# Editing an antibody Fv against acyl-ACP:UDP-N-acetylglucosamine O-acyltransferase

Target, from Enterobacteriaceae (possibly one domain of the enzyme): MTKVGSDNLLMINAHVAHDCTVGNRCILANNATLAGHVSVDDFAIIGGMTAVHQFCIIGAHVMVGGCSGVAQDVPPVCDCAG

Starting Fv, with heavy (HC) and light (LC) chains each numbered sequentially: VH: QVQLVQSGAEVKKPGSSVKVSCKASGGSISKYLISWVRQAPGQGLEWMGGIIPAYLVENYAQKFQGRVTITADESTSTAYMELSSLRSEDTAVYYCARTLIERGEITEDDVWGQGTMVTVSS VL: QSVLTQPPSVSGAPGQRVTISCTGGNSIIDDGTKMHWYQQLPGAAPKLLIYGGNKRPSGVPDRFSGSQSGTSASLAITGLQADDEADYYCQSLVFGRLSIFFGGGTQLTVL

Structure prediction before any mutation:
């Protein structure tokens, strides 16, 4: 079951395949494509014409450049102050 | 240290188009939000739209949807705003701004151009 | 219905403290949305004065301060100077919409 949260911007032809999870306040730009079982956490950008391979996890606040191919998990951009 | 230098003032007839340029010197535009904001005489600031070139992301204020196009040429570090079907109420100063966005919020890295006066008169 | 509401004008004497309010007026601005402040001197482009609700960019004097509670924000200016006479705008970025909203602006007069 694919689940898509609130306040996301899904631009023209952005594709979210089966069994994906998209959080809140994400941007999937034109023709961004998530394969099956992809997770995109809050505040992430998937750049235009970027494809995300099945089962990948895109961490919170990650910003993926346009025309990219994502074949591995991308860890969240941490605001870790000591 | 980064400066945004905009193209010069323009006088246009109703129904025509205007294209304003915004060149960043001393820095990149690639991973920044490049916004266009206008201000009619005696009025407040009005955001028109913006792009983030590296992510191929853009959006426009509803009021301008269909009339405005914002583009960028990363090789020259120059952004452009084109507004079509001009009317007298489009007379305003047009600003470009470059803002770094981190974790969904603006940062202190925020620079504005000098503004470009566009006058629409018959 | 403005997304961000500011008073149209405020005034104060040199050396005094003034505050300028900004209130989110609809569902687009929520409790997680940060307010930012811009100063626009006569004839000049806007300049970022406060970001992230309460942070000052390098070079902004500490007599300018911001605060925010929920969807209500306030800009405080202490030690008011003639050079502070300007228009002040609150602003928010709603990231998931890639949209920027400005308040209507507040004209500060120094008497």
């Amino acid at each position: 079951m694919t689940k898509v949260g609130s306040d996301n911007l899904l631009m023209i032809n952005a594709h979210v395949a089966h069994d994906c999870t998209v959080g809140n306040r994400c941007i999937l730009a034109n023709n961004a494509t998530l394969a099956g079982h992809v997770s995109v956490d809050d505040f992430a950008i998937i750049g235009g014409m970027t494809a995300v391979h099945q089962f990948c996890i895109i961490g919170a606040h990650v910003m993926v450049g346009g025309c990219s191919g994502v074949a591995q998990d991308v860890p969240p951009v941490c605001d870790c102050a000591g | 240290q980064v400066q945004l230098v905009q193209s010069g003032a323009e006088v246009k007839k109703p129904g025509s188009s205007v294209k304003v340029s915004c060149k960043a010197s001393g820095g990149s535009i690639s991973k920044y939000l490049i916004s266009w904001v206008r201000q009619a005489p005696g009025q407040g600031l009005e955001w028109m739209g913006g792009i983030i070139p590296a992510y191929l992301v853009e959006n426009y204020a509803q009021k301008f949807q269909g009339r405005v196009t914002i583009t960028a040429d990363e090789s020259t570090s120059t952004a452009y705003m084109e507004l079509s079907s001009l009317r007298s109420e489009d007379t305003a100063v047009y600003y470009c701004a470059r803002t770094l966005i981190e974790r969904g919020e603006i940062t202190e890295d925020d620079v504005w151009g000098q503004g470009t006066m566009v006058t629409v008169s018959s | 219905q403005s997304v961000l509401t500011q008073p149209p004008s405020v005034s104060g004497a040199p050396g005094q403290r003034v505050t300028i309010s900004c209130t989110g007026g609809n569902s687009i601005i929520d409790d997680g949305t940060k307010m930012h402040w811009y100063q626009q001197l006569p004839g000049a482009a806007p300049k970022l004065l406060i970001y992230g609700g309460n942070k000052r960019p390098s070079g902004v004097p500490d007599r300018f301060s911001g605060s925010q509670s929920g969807t209500s924000a306030s800009l405080a200016i202490t030690g008011l100077q003639a050079d502070d006479e300007a228009d002040y705008y609150c602003q928010s970025l709603v990231f998931g919409r890639l949209s920027i909203f400005f308040g209507g602006g507040t004209q500060l007069t120094v008497l």

All structures and outcomes here were computed, and none was measured.

## Round 1: HC L56F

HC L56F, in CDR-H2, ranked about the same as the starting design, which remained the template. Leucine had rested against the target's Gly48 and Gly66. Phenylalanine kept those contacts and also reached Cys67. Glycines leave backbone exposed for a side chain to lie on, and the larger ring apparently fitted there without offering any advantage.

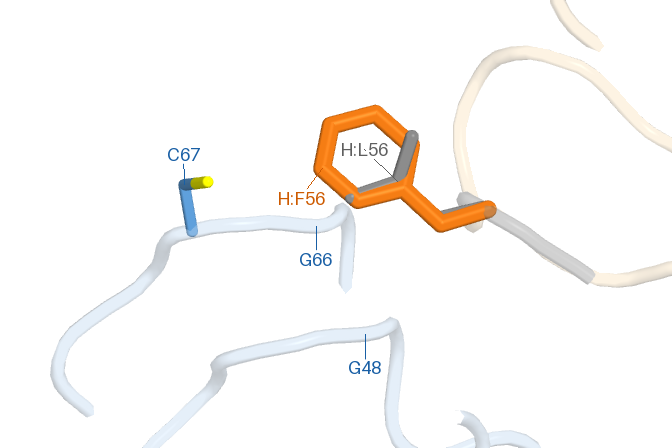
HC L56F near the target's Gly48, Gly66 and Cys67, with the old side chain gray, the new one orange and target residues blue. Throughout, dashed lines are the polar contacts of just the one model drawn; the text counts only contacts that most of the models share.

## Round 2: LC F95R

With LC F95R, in CDR-L3, the design ranked far worse. Phenylalanine had sat against the target's Ile27, Phe43 and Ile45, whereas the arginine variant could not be placed reliably. That patch is hydrophobic, so it would probably do little to compensate a charged group for the loss of surrounding water.

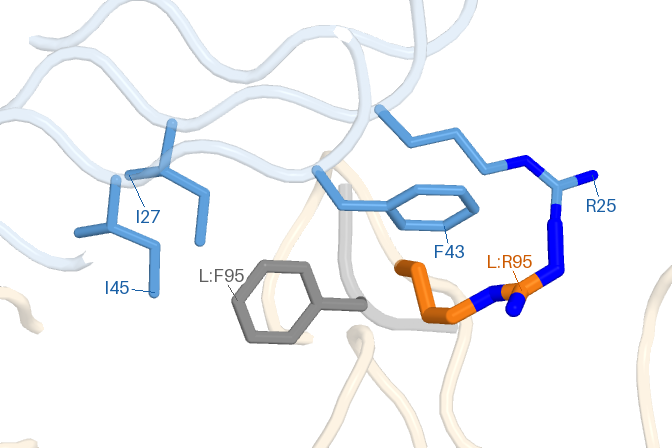
LC F95R with the target's Arg25, Ile27, Phe43 and Ile45.

## Round 3: HC V57M

The CDR-H2 edit HC V57M ranked far worse than the template. Valine had nestled against the target's Met11 and Ile27, and with methionine the binding arrangement became uncertain. Both residues are nonpolar, which suggests a problem of shape: a long, flexible chain may not fit where a short, branched one did.

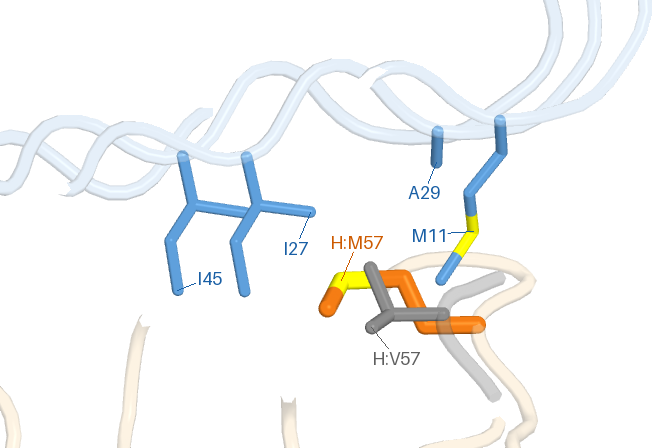
HC V57M beside the target's Met11, Ile27, Ala29 and Ile45.

## Round 4: HC L56I

HC L56I left the ranking essentially unchanged and was not kept. Isoleucine touched the target's Gly48 and Gly66, just as leucine had. Together with the phenylalanine result, this suggested a position that tolerates nonpolar side chains of different shapes.

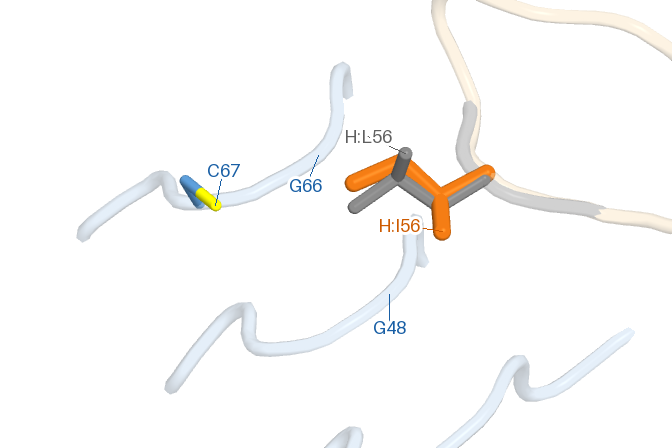
HC L56I with the target's Gly48, Gly66 and Cys67.

## Round 5: HC R103G

The design ranked worse after HC R103G, in CDR-H3. Arginine had lain against the target's His61, Cys78 and Asp79 and hydrogen-bonded to the backbone of Val77. The glycine variant gave no dependable model of the complex. Losing the side chain likely removed an anchor, and glycine may also have loosened the loop.

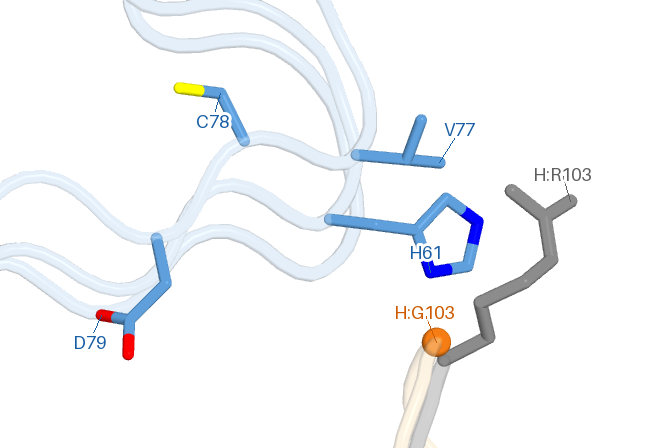
HC R103G near the target's His61, Val77, Cys78 and Asp79.

## Round 6: HC G104M

Next door in CDR-H3, HC G104M ranked far worse. Glycine had only grazed the target's Phe43 and His61, and the methionine variant's position on the target was unresolved. The gap may have been too small for so long a side chain, though the contacts alone could not establish that.

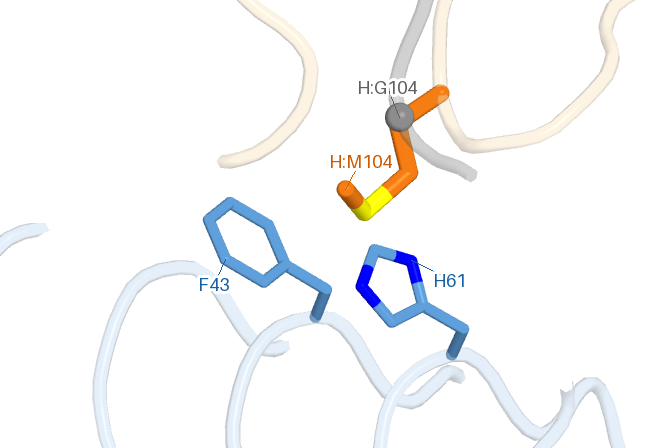
HC G104M with the target's Phe43 and His61.

## Round 7: HC N59F

HC N59F, in CDR-H2, also ranked worse. Asparagine had made only marginal contact with the target's Leu9. Phenylalanine might seem a natural partner for leucine, but no trustworthy complex emerged. The slight original contact did not explain the drop.

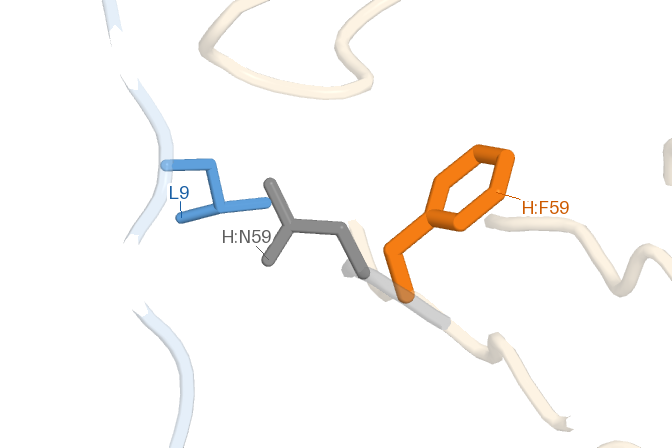
HC N59F beside the target's Leu9.

## Round 8: HC V57D

Putting aspartate in with HC V57D made the design rank far worse. Valine's packing against the target's Met11 and Ile27 gave way to an uncertain placement. Aspartate is close to valine in size, but its charge probably suited these greasy neighbours poorly. Given the methionine result, the site seemed to need both compactness and nonpolar character.

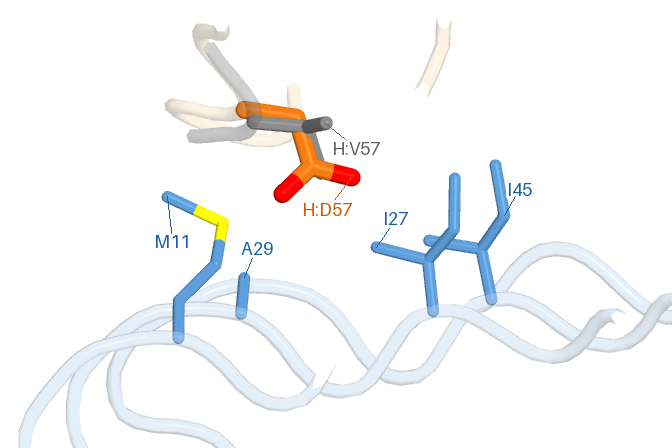
HC V57D, overlaid on the template's pose, with the target's Met11, Ile27, Ala29 and Ile45.

## Round 9: LC G96S

LC G96S, in CDR-L3, ranked roughly level with the template and was set aside. Glycine had formed a backbone-to-backbone hydrogen bond with the target's Leu9, while serine leaned on Arg25 instead. Elsewhere, HC Tyr55 lost contact with the target's Ile45, and both HC Val57 and LC Phe95 lost its Ile27. The interface appeared to shift without any net benefit.

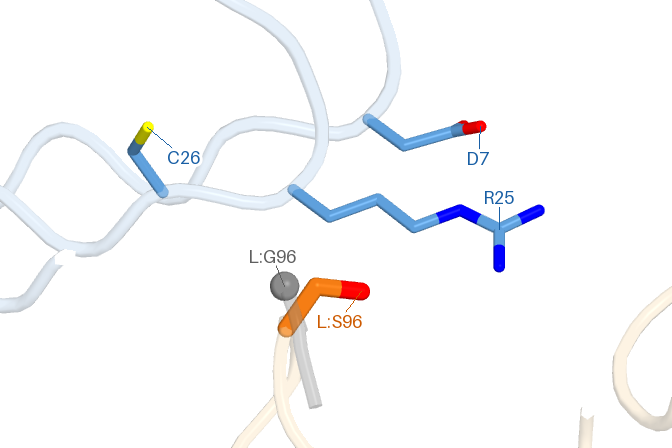
LC G96S near the target's Asp7, Arg25 and Cys26.

## Round 10: LC G96R

At the same position, LC G96R ranked far worse. In place of glycine's backbone bond to the target's Leu9, there was no credible docking to inspect. One plausible cause was repulsion from the target's Arg25, although its oppositely charged Asp7 lay nearby too.

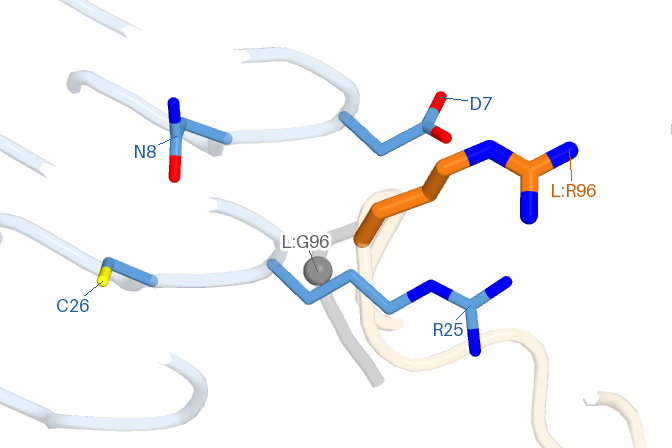
LC G96R, overlaid on the template's pose, with the target's Asp7, Asn8, Arg25 and Cys26.

## Round 11: LC T33E

The ranking barely moved with LC T33E, in CDR-L1, so the starting design stayed the template. Threonine had just brushed the target's Arg25, and glutamate formed a salt bridge to it. The new pairing may have added little because LC Asp30 already engaged that arginine in the template, and because water competes for charged groups.

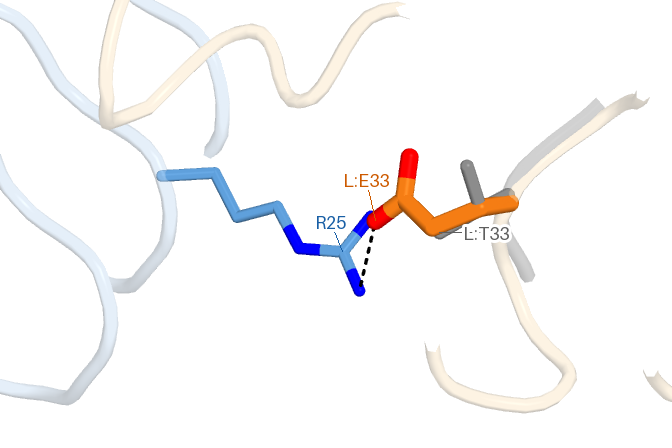
LC T33E with the target's Arg25.

## Round 12: LC F95S

LC F95S ranked far worse. Serine was too small to replace the ring's coverage of the target's Ile27, Phe43 and Ile45, and the prediction settled on no clear binding mode. Since arginine had fared just as badly, this position seemed to need hydrophobic bulk, beyond simply being uncharged.

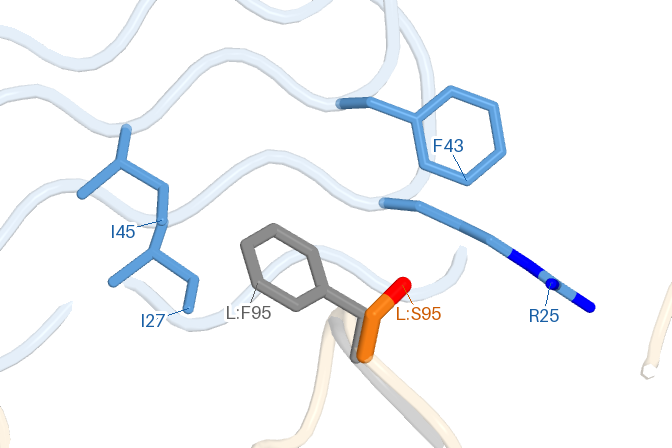
LC F95S near the target's Arg25, Ile27, Phe43 and Ile45.

## Round 13: HC Y55Q

HC Y55Q, in CDR-H2, ranked better and became the new template. Tyrosine had covered the target's Ile45, Met63, Val64 and Gly65. Glutamine lay against Ile45, Gly47 and Met63 and preserved the backbone hydrogen bond to Gly48.

Its neighbours adjusted too: HC Leu56 gained the target's Cys67, and HC Val57 traded the target's Ile27 for Ala29. The slimmer side chain may have let the loop settle more comfortably, with its methylene groups still supplying nonpolar contact.

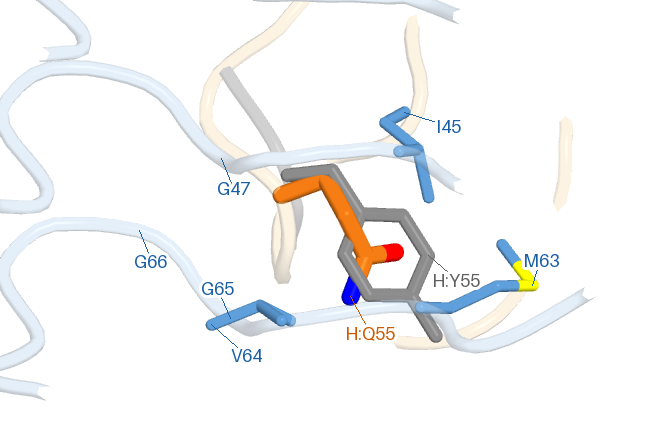
HC Y55Q with the target's Ile45, Gly47, Met63, Val64, Gly65 and Gly66.

## Round 14: LC G96W

Added to the glutamine template, LC G96W ranked far better and was carried forward. In that template, glycine only skimmed the target's Asp7, Asn8, Leu9, Arg25 and Cys26. Tryptophan packed against Asp7, Arg25 and Phe43.

A broad aromatic ring can lie along an arginine and meet a phenylalanine without adding charge. That could explain why it helped where serine was too small to matter and arginine was unfavorable, although those edits were made on the earlier template.

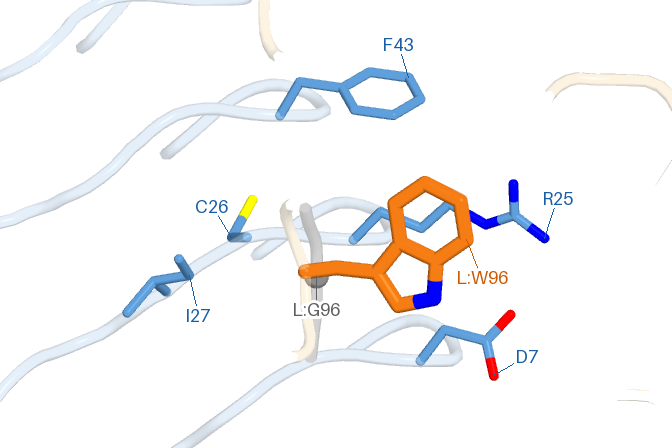
LC G96W beside the target's Asp7, Arg25, Cys26, Ile27 and Phe43.

## Round 15: HC G104S

With HC G104S the design ranked better again, and the edit joined the template. Glycine had been in faint contact with the target's His61. Serine hydrogen-bonded to that histidine and to the backbone of the target's Phe43, and also packed against Phe43. Set beside the earlier methionine result, this suggested a tight space with polar partners within reach of a short hydroxyl side chain.

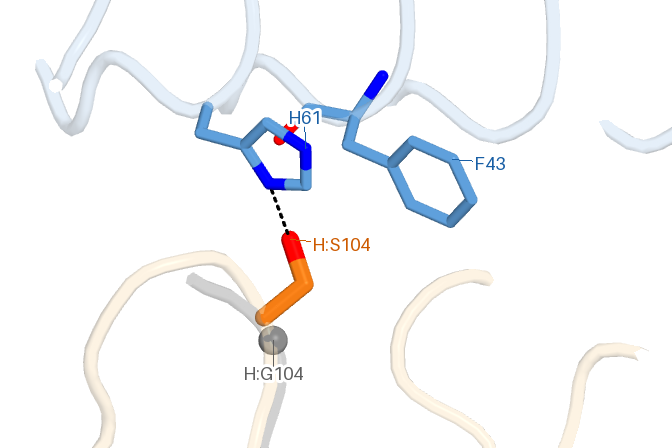
HC G104S with the target's Phe43 and His61.

## The resulting design

The best design combined HC Y55Q, LC G96W and HC G104S. It ranked far better than the start, and its interface was predicted with confidence.

Final sequence: VH: QVQLVQSGAEVKKPGSSVKVSCKASGGSISKYLISWVRQAPGQGLEWMGGIIPAQLVENYAQKFQGRVTITADESTSTAYMELSSLRSEDTAVYYCARTLIERSEITEDDVWGQGTMVTVSS VL: QSVLTQPPSVSGAPGQRVTISCTGGNSIIDDGTKMHWYQQLPGAAPKLLIYGGNKRPSGVPDRFSGSQSGTSASLAITGLQADDEADYYCQSLVFWRLSIFFGGGTQLTVL

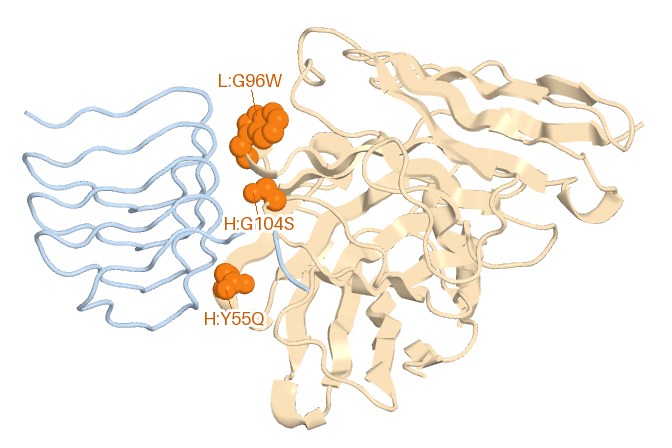
The whole final complex, with the target pale blue, the binder pale orange and side chains that differ from the start shown as orange spheres.

## What this target wants from a binder

The predictions favored aromatic coverage from CDR-L3, with LC Phe95 on the target's Ile27, Phe43 and Ile45, and LC Trp96 across its Asp7, Arg25 and Phe43.

In CDR-H2, the backbones of HC Ala54 and Gln55 bonded to the target's Gly66 and Gly48, respectively. Glutamine was preferred to tyrosine at HC 55, and HC 56 accepted several nonpolar shapes. HC 57 did best with compact, nonpolar valine, finally resting on the target's Met11 and Ala29.

In CDR-H3, the models favored keeping HC Arg103 along the target's His61, Val77, Cys78 and Asp79, followed by a small hydrogen-bonding serine at HC 104.

They disfavored arginine at LC 95 or 96, serine at LC 95, aspartate at HC 57, methionine at HC 57 or 104, phenylalanine at HC 59 and glycine at HC 103. LC Asp30 kept its salt bridge to the target's Arg25, but adding another from LC 33 brought no predicted gain.